# A Nanobody Against an ArsR Family Transcriptional Regulator

Target, an ArsR family transcriptional regulator from the Bacteroidota/Chlorobiota group (possibly one domain of it): MNLRIATEIGKCLSNKIRFQILEWLKEPEKHFPPHETLKHFNDGVCVTYIQEKTGLSQSTISTYLTNMEKCGLLISTRHGKWSYLKRNEATIKAFTEYLT

Starting binder, a nanobody of 125 residues: QVQLVESGGGLVQAGGSLRLACIASGRTSSIKMMAWFRQAPGKEREFVAAIEWSSGETYYGESVKGRFTISRDNAKNTVYLQMNRLKPEDTAVYFCAAIVSERASPDYYVAKFFWGQGTQVTVSS

ArsR family proteins are typically small DNA-binding repressors, many of which respond to metal ions. The structures and binding effects described here were all computed from structural models; none was measured. Residues are numbered sequentially along each chain shown, not by an antibody scheme.

## The site

The nanobody was modelled against a mixed surface of the target. One part was a loop running from Phe32 to Lys39, with two prolines (Pro33 and Pro34) and two charged residues of opposite sign (Glu36 and Lys39). Beside it lay helical residues, among them Trp24, Thr48, Tyr49 and Glu52, and a strand region with Arg78, Lys81 and Trp82.

In the starting design, CDR1 and CDR2 of the binder faced the loop. Binder Lys32 and Met33 lay against target Glu36, binder Glu52 and Glu57 formed salt bridges with target Lys39, and binder Tyr59 covered target Pro34. The long CDR3 reached the helices and the strand: Ile99 and Phe113 met target Tyr49, while Ser101 and Tyr109 met target Trp82. Framework residues, notably Glu44 and Phe47, added contacts at the edge.

Each mutant below was compared with the incumbent, the best design up to that point.

## 1. Positions 59 and 108

The first mutant joined tyrosine 59 to phenylalanine, in CDR2, with tyrosine 108 to isoleucine, in CDR3. Tyr59 packed against target Pro34; Tyr108 only grazed Arg78 and Lys81.

Binding with both substitutions was predicted to hold at about the same level, and the starting design remained the incumbent. Phe59 still covered Pro34 and also reached Lys39. Ile108 made only a passing contact with Lys81, while binder Asp107 gained a salt bridge to that lysine. Phenylalanine probably served because it kept the aromatic ring, though the pair was not separated.

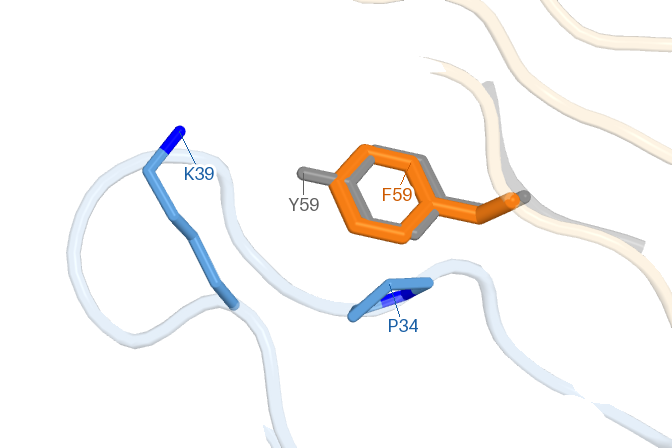
Close-up of tyrosine 59 to phenylalanine near target Pro34 and Lys39, with the old side chain in gray, the new one in orange and the target's residues in blue. Throughout, dashed lines are the polar contacts of just the one model drawn; the description keeps to bonds found in a majority of the models.

## 2. Positions 99 and 109

This mutant carried two CDR3 substitutions: isoleucine 99 to arginine and tyrosine 109 to glutamate. Ile99 rested on target Tyr49. Tyr109 shared a backbone-to-backbone hydrogen bond with Lys81 and packed against Lys81 and Trp82.

Think of this pair as a nearly neutral edit for predicted binding; the incumbent stayed in place. Arg99 kept its contact with Tyr49, adding a hydrogen bond there and a salt bridge to Glu36. Glu109 preserved all of Tyr109's contacts. Elsewhere, Tyr108 engaged Arg78 and Phe113 reached Pro33, but Met33 lost Glu36, Arg45 lost its backbone hydrogen bond to Lys53, and Phe47 lost His31. The gains and losses may simply have offset one another.

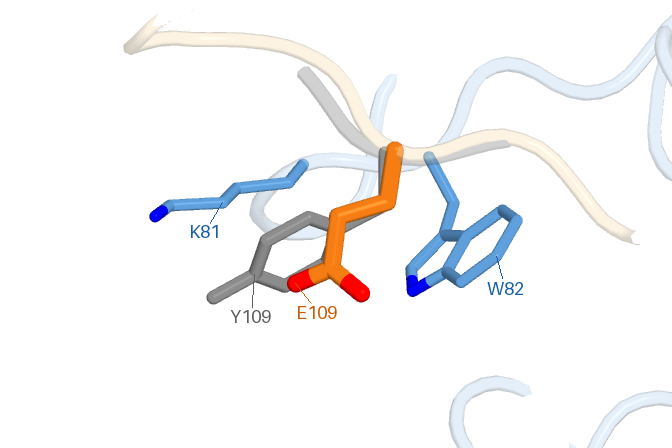
Close-up of tyrosine 109 to glutamate, with target Lys81 and Trp82.

## 3. Positions 99 and 111

Here isoleucine 99 to serine was combined with alanine 111 to threonine. Ile99 packed against target Tyr49. Ala111 touched Tyr49 and Trp82, and its backbone hydrogen-bonded to Thr48.

Should the binder carry both substitutions, its affinity for the target was predicted to fall steeply, so neither was kept. The model could not place this mutant with confidence, which left no new contacts to interpret. Serine is smaller and more polar than isoleucine and probably suited the face of Tyr49 less well, but the threonine may have contributed as much.

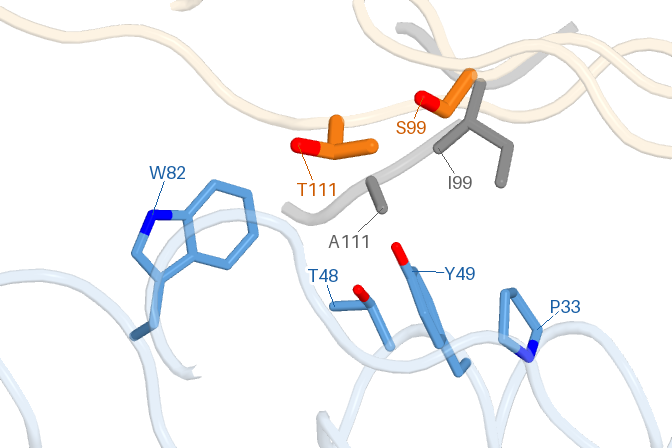
Close-up of alanine 111 to threonine and isoleucine 99 to serine, laid onto the earlier design's pose, with target Pro33, Thr48, Tyr49 and Trp82.

## 4. Positions 50 and 113

The next mutant paired alanine 50 to valine, in CDR2, with phenylalanine 113 to leucine, near the end of CDR3. Ala50 made only slight contact with target Pro33, whereas Phe113 packed against Tyr49 and Glu52.

With the two substitutions together, the binder was predicted to hold the target far less firmly, and the incumbent was retained. Its placement on the target was too uncertain for contacts to be read. Both changes were modest and kept a hydrophobic side chain, so the earlier contacts do not explain so large a loss, nor which substitution caused it.

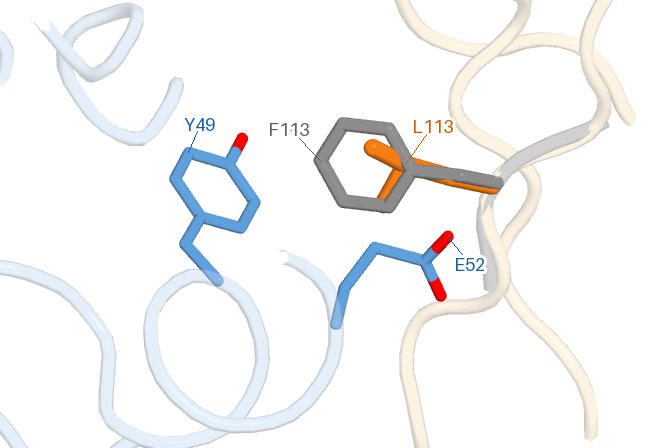
Close-up of phenylalanine 113 to leucine, laid onto the earlier design's pose, with target Tyr49 and Glu52.

## 5. Position 113

A single substitution followed: phenylalanine 113 to glycine. It replaced the aromatic ring that packed against target Tyr49 and Glu52 with a residue that has no side chain beyond hydrogen.

Once this substitution was introduced, the binder became, by prediction, a much weaker one. The incumbent was unchanged. No dependable arrangement of the complex emerged. Because nothing else had been altered, the loss can be assigned to this position, and the likely reason is the missing hydrophobic bulk.

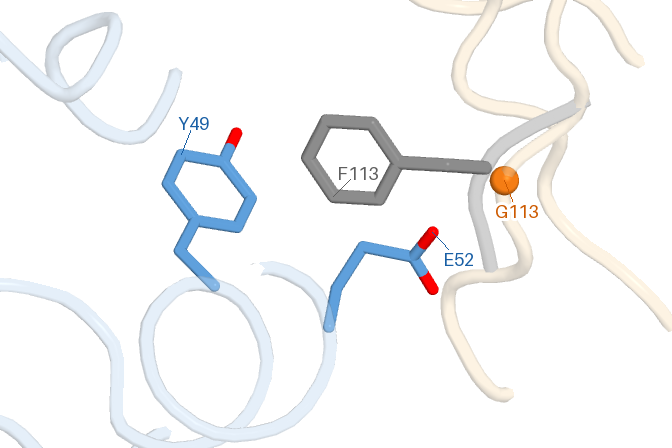
Close-up of phenylalanine 113 to glycine, laid onto the earlier design's pose, with target Tyr49 and Glu52.

## 6. Positions 99 and 113

Two neighbors of target Tyr49 were altered together: isoleucine 99 to phenylalanine and phenylalanine 113 to isoleucine. Ile99 had touched Tyr49 alone; Phe113 had touched Tyr49 and Glu52.

Relative to the incumbent, the pair was predicted to weaken the association with the target greatly, and it was not carried forward. Again the modelled complex was too unsure to yield contacts. Both positions stayed hydrophobic, so greasiness alone was evidently not enough; the altered shapes around Tyr49 may have fitted poorly.

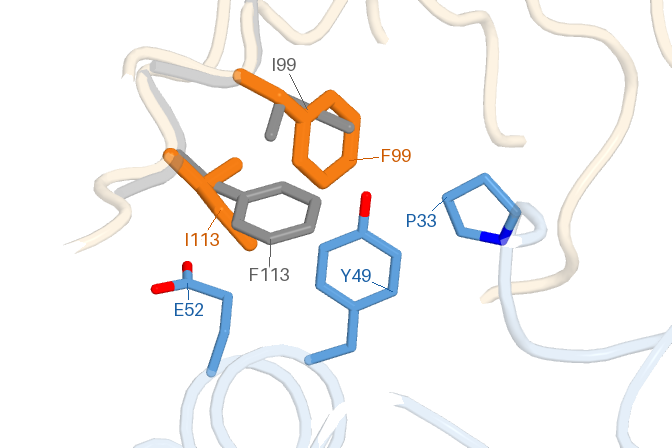
Close-up of phenylalanine 113 to isoleucine and isoleucine 99 to phenylalanine, laid onto the earlier design's pose, with target Pro33, Tyr49 and Glu52.

## 7. Positions 32 and 109

This mutant combined lysine 32 to arginine, in CDR1, with tyrosine 109 to glutamate, in CDR3. Lys32 lay against target Glu36 without a salt bridge. Tyr109 bonded to Lys81 through its backbone and packed against Lys81 and Trp82.

Binding with the pair was predicted to improve, and both substitutions entered the new incumbent. Arg32 kept its contact with Glu36 and added a salt bridge, while Glu109 retained the contacts of the tyrosine. Complementary charge probably helped, with arginine facing an acid and glutamate sitting beside a lysine, but the two contributions were not separated.

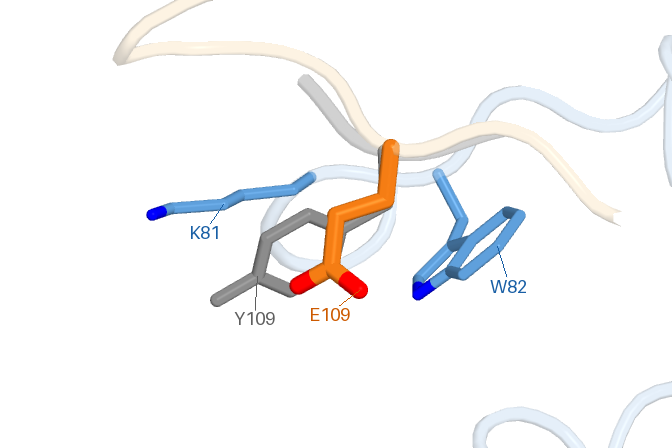
Close-up of tyrosine 109 to glutamate, with target Lys81 and Trp82.

## 8. Positions 59 and 99

Tyrosine 59 to arginine was tried with isoleucine 99 to leucine. In the incumbent, Tyr59 covered target Pro34 and Ile99 packed against Tyr49.

Think of this pair as a severe downgrade to predicted binding; the incumbent kept its tyrosine and isoleucine. The mutant had no trustworthy pose. An arginine is probably a poorer cover for a proline than an aromatic ring, and it would also have brought positive charge toward Lys39. The leucine, though a milder change, cannot be cleared.

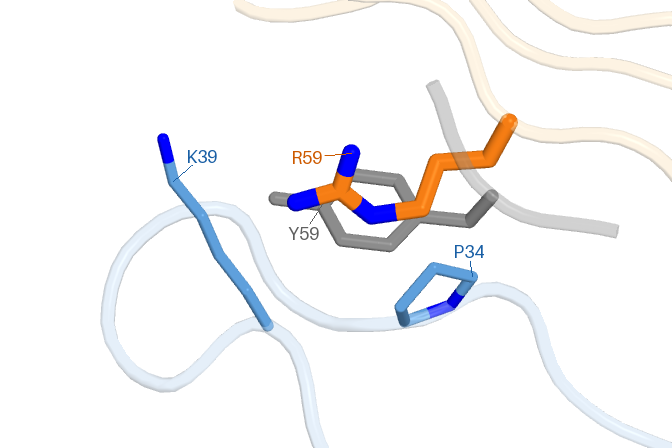
Close-up of tyrosine 59 to arginine, with target Pro34 and Lys39.

## 9. Position 108

Tyrosine 108 to glutamate was made alone. In the incumbent this CDR3 tyrosine hydrogen-bonded to target Arg78 and packed against it.

Should the binder carry this substitution, its affinity for the target was predicted to hold roughly steady. The incumbent was not replaced. Glu108 merely skimmed Arg78 and Lys81, so the tyrosine's more substantial contacts had apparently been worth little overall. Favorable charge near two basic residues may have compensated for their loss.

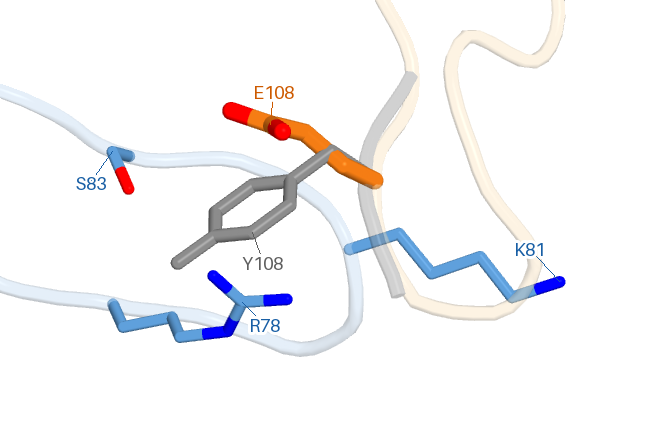
Close-up of tyrosine 108 to glutamate, with target Arg78, Lys81 and Ser83.

## 10. Positions 52 and 108

Glutamate 52 to serine, in CDR2, was joined with tyrosine 108 to glycine. Glu52 formed a salt bridge with target Lys39 and packed against Glu36; Tyr108 engaged Arg78.

With both substitutions, the binder was predicted to hold the target less firmly, and the incumbent stood. Neither new residue made a lasting contact. Glu44 also lost its packing against Trp24, Phe47 its contact with His31, and Pro106 its backbone hydrogen bond to Lys81. Losing the acid opposite Lys39 was a plausible cause, but the glycine was not tested apart from it.

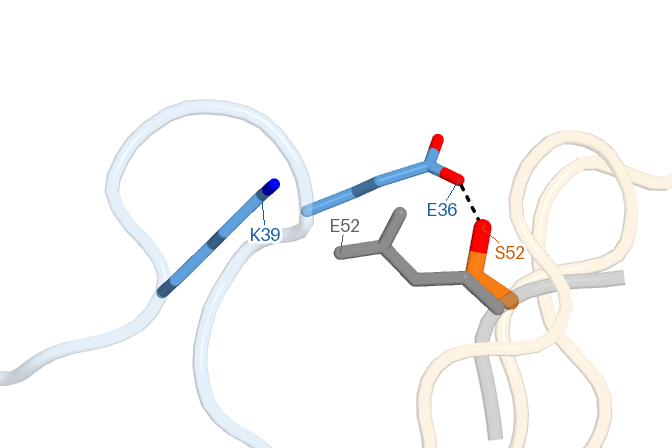
Close-up of glutamate 52 to serine, with target Glu36 and Lys39.

## 11. Positions 32 and 59

This mutant returned arginine 32 to lysine and changed tyrosine 59 to glutamate. Arg32 held target Glu36 through packing and a salt bridge, while Tyr59 covered Pro34.

Once the pair was introduced, the binder became a much weaker one by prediction, so Arg32 and Tyr59 were kept. The complex could not be modelled with confidence. Lysine 32 had been present in earlier, well-modelled designs, so suspicion leans toward glutamate 59, a charged replacement for the ring over Pro34. The pairing still leaves that unproven.

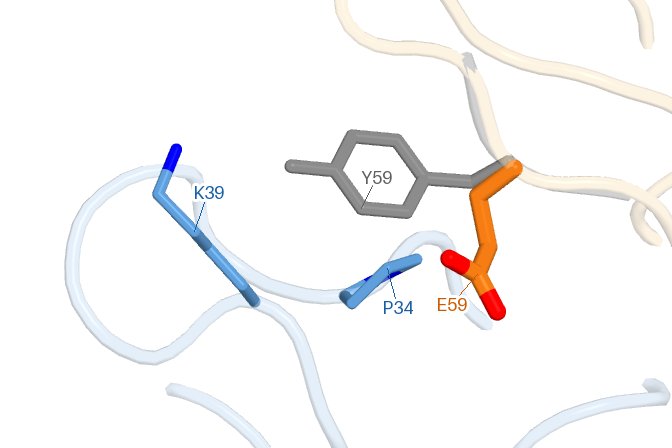
Close-up of tyrosine 59 to glutamate, laid onto the earlier design's pose, with target Pro34 and Lys39.

## 12. Positions 59 and 106

Tyrosine 59 to aspartate was combined with proline 106 to serine. Tyr59 packed against target Pro34, and the backbone of Pro106 hydrogen-bonded to Lys81.

Relative to the incumbent, these substitutions were predicted to weaken the association with the target, and neither was adopted. Yet Asp59 still touched Pro34, and Ser106 kept the backbone hydrogen bond. The listed contacts therefore do not account for the decline. A small charged side chain may simply have covered the proline less well than an aromatic ring.

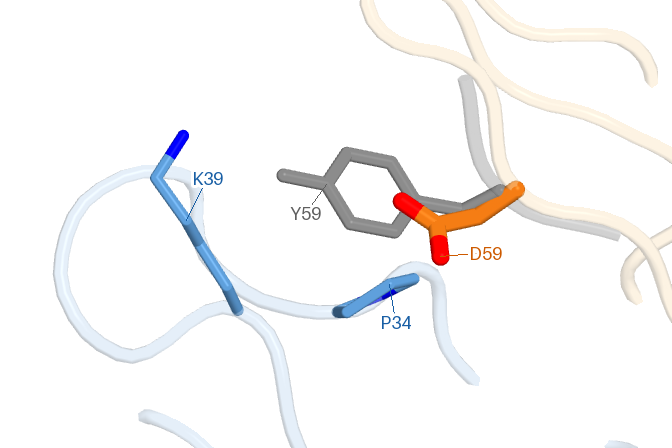
Close-up of tyrosine 59 to aspartate, with target Pro34 and Lys39.

## 13. Positions 108 and 113

Here tyrosine 108 to aspartate accompanied phenylalanine 113 to glycine. Tyr108 engaged target Arg78, and Phe113 packed against Tyr49 and Glu52.

Binding with this pair was predicted to worsen greatly, leaving the incumbent as it was. The binder settled in a different pose, in which neither new residue had a stable contact with the target. The absence of a side chain at position 113 was the likelier cause, since glycine there had been damaging by itself in the starting design.

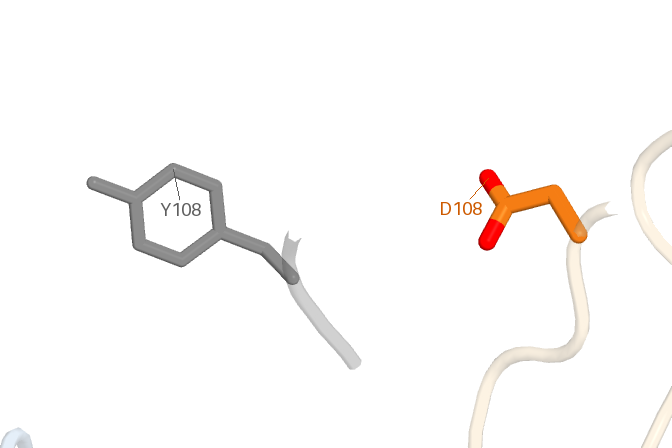
Close-up of tyrosine 108 to aspartate, with the old binder laid onto the new pose and no target residue close enough to be drawn.

## 14. Positions 111 and 113

Alanine 111 to threonine was paired with phenylalanine 113 to isoleucine. Ala111 packed against target Tyr49 and Trp82 and bonded to Thr48 through its backbone; Phe113 packed against Tyr49 and Glu52.

Think of the combination as a major downgrade to predicted binding, and one that was not carried forward. No reliable pose was available to show what replaced the old contacts. Threonine's extra bulk and polarity may have disturbed the contact with Tyr49 and Trp82, but the isoleucine was an equally possible source of trouble.

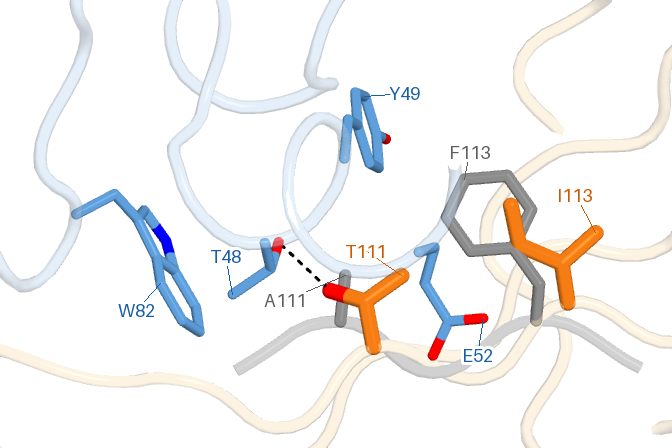
Close-up of alanine 111 to threonine and phenylalanine 113 to isoleucine, with target Thr48, Tyr49, Glu52 and Trp82.

## 15. Positions 101 and 108

Serine 101 to leucine was made together with tyrosine 108 to glutamine, both in CDR3. Ser101 packed against target Trp82, and Tyr108 engaged Arg78.

Should the binder carry both, its affinity for the target was predicted to fall, and the incumbent remained. Leu101 still met Trp82, but Gln108 found no lasting partner. Ile99 and Phe113 gained contact with Pro33, whereas Glu44 lost Trp24, Phe47 lost His31, and Pro106 lost its backbone bond to Lys81. Those scattered losses may have outweighed the gains; the contacts do not show which substitution was responsible.

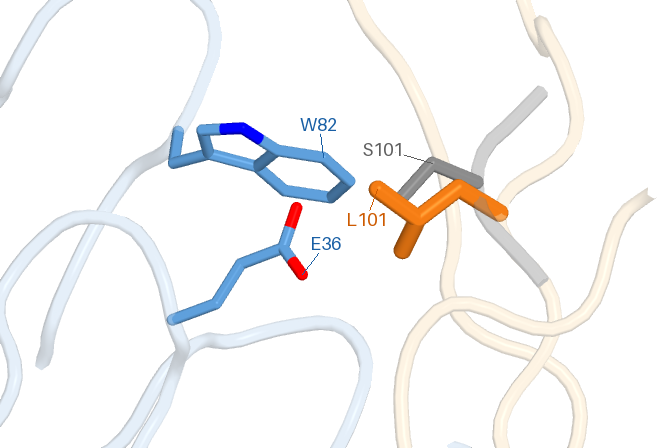
Close-up of serine 101 to leucine, with target Glu36 and Trp82.

## 16. Position 101

Serine 101 to histidine was tested alone. The small serine touched only target Trp82.

With this substitution, the binder was predicted to hold the target more firmly, and histidine 101 joined the incumbent. His101 packed against both Trp82 and Glu36. Elsewhere, Glu44 gained a hydrogen bond to Gln20, and Phe113 reached Pro33. The likely reason is that histidine offered Trp82 a larger, aromatic surface while remaining polar.

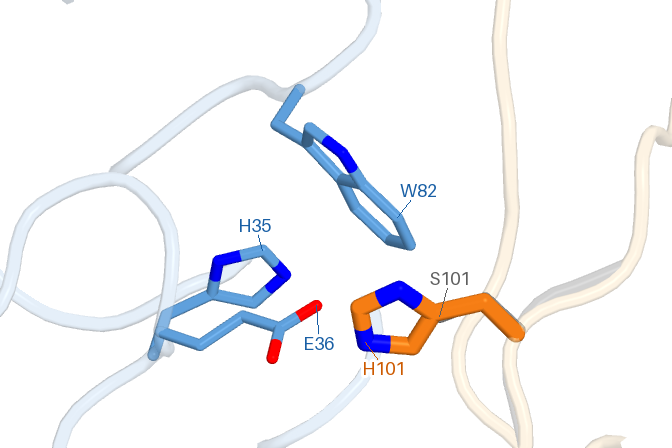
Close-up of serine 101 to histidine, with target His35, Glu36 and Trp82.

## 17. Positions 101 and 113

The next mutant changed histidine 101 to phenylalanine and phenylalanine 113 to lysine. His101 packed against target Glu36 and Trp82; Phe113 now packed against Pro33, Tyr49 and Glu52.

Once both substitutions were in place, the binder became, by prediction, a much weaker one, and the incumbent was retained. The model gave no firm placement. Lysine probably suited the hydrophobic contacts with Pro33 and Tyr49 poorly, even with Glu52 nearby. The effect of phenylalanine 101 could not be separated from it.

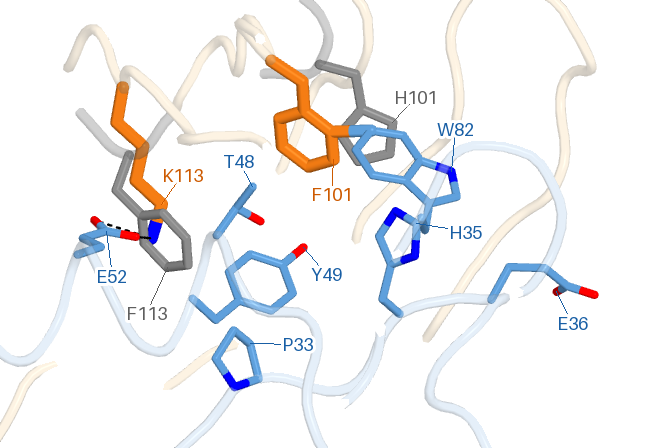
Close-up of phenylalanine 113 to lysine and histidine 101 to phenylalanine, with target Pro33, His35, Glu36, Thr48, Tyr49, Glu52 and Trp82.

## 18. Positions 110 and 113

Valine 110 to isoleucine was combined with phenylalanine 113 to leucine. Val110 packed against target Thr48, while Phe113 touched Pro33, Tyr49 and Glu52.

Relative to the incumbent, this pair was predicted to strengthen the association with the target, and both substitutions were adopted. Ile110 stayed on Thr48; Leu113 kept Tyr49 and Glu52 but released Pro33. Met33 and Ala50 gained contact with Pro34, while Glu44 lost its hydrogen bond to Gln20 and Phe47 lost Phe32. Both new side chains remained hydrophobic, which probably preserved the core of the contact, but their separate effects are unknown.

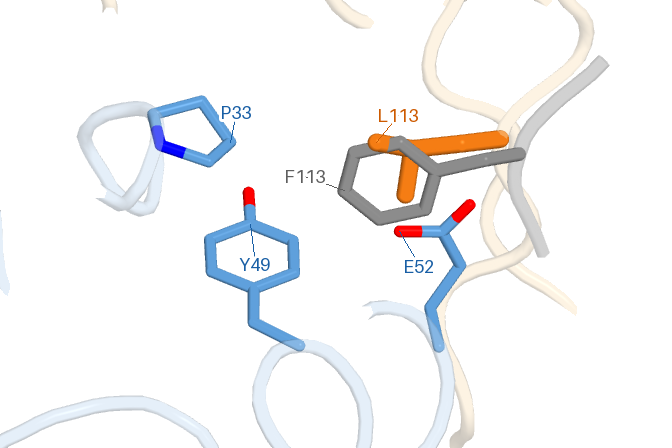
Close-up of phenylalanine 113 to leucine, with target Pro33, Tyr49 and Glu52.

## The resulting design

The overall best was this last mutant, predicted to bind far better than the starting design. It carried arginine 32, histidine 101, glutamate 109, isoleucine 110 and leucine 113.

Best design: QVQLVESGGGLVQAGGSLRLACIASGRTSSIRMMAWFRQAPGKEREFVAAIEWSSGETYYGESVKGRFTISRDNAKNTVYLQMNRLKPEDTAVYFCAAIVHERASPDYEIAKLFWGQGTQVTVSS

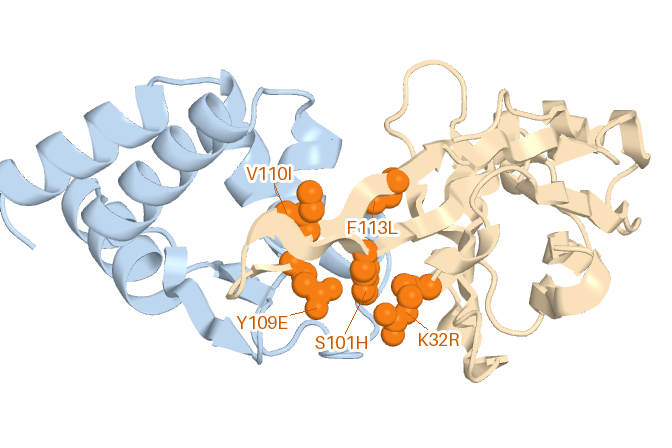
The whole final complex, with the target in pale blue, the binder in pale orange and the side chains that differ from the start as orange spheres.

## What this target wants from a binder

The predictions favor matching charges around the loop. Arginine at binder position 32 suited target Glu36, and an acid at position 52 suited Lys39, though both were tested only alongside other changes. Glutamate at 109 was compatible with Lys81 and Trp82.

Over Pro34, they favor an aromatic side chain at position 59: phenylalanine was tolerated, while arginine, glutamate and aspartate all appeared in weaker pairs.

Around Tyr49, they favor hydrophobic bulk at position 113, and glycine is the clearest thing to avoid. Leucine there appeared in one strong pair and one poor one, so its neighbors matter. Isoleucine remains the safest choice at 99, although arginine was tolerated in one pair. Alanine is the cautious choice at 111, since threonine appeared only in failing pairs.

Against Trp82, histidine at position 101 has the best support, having been tested alone. Position 108 looks more forgiving, since glutamate replaced tyrosine there at little predicted cost.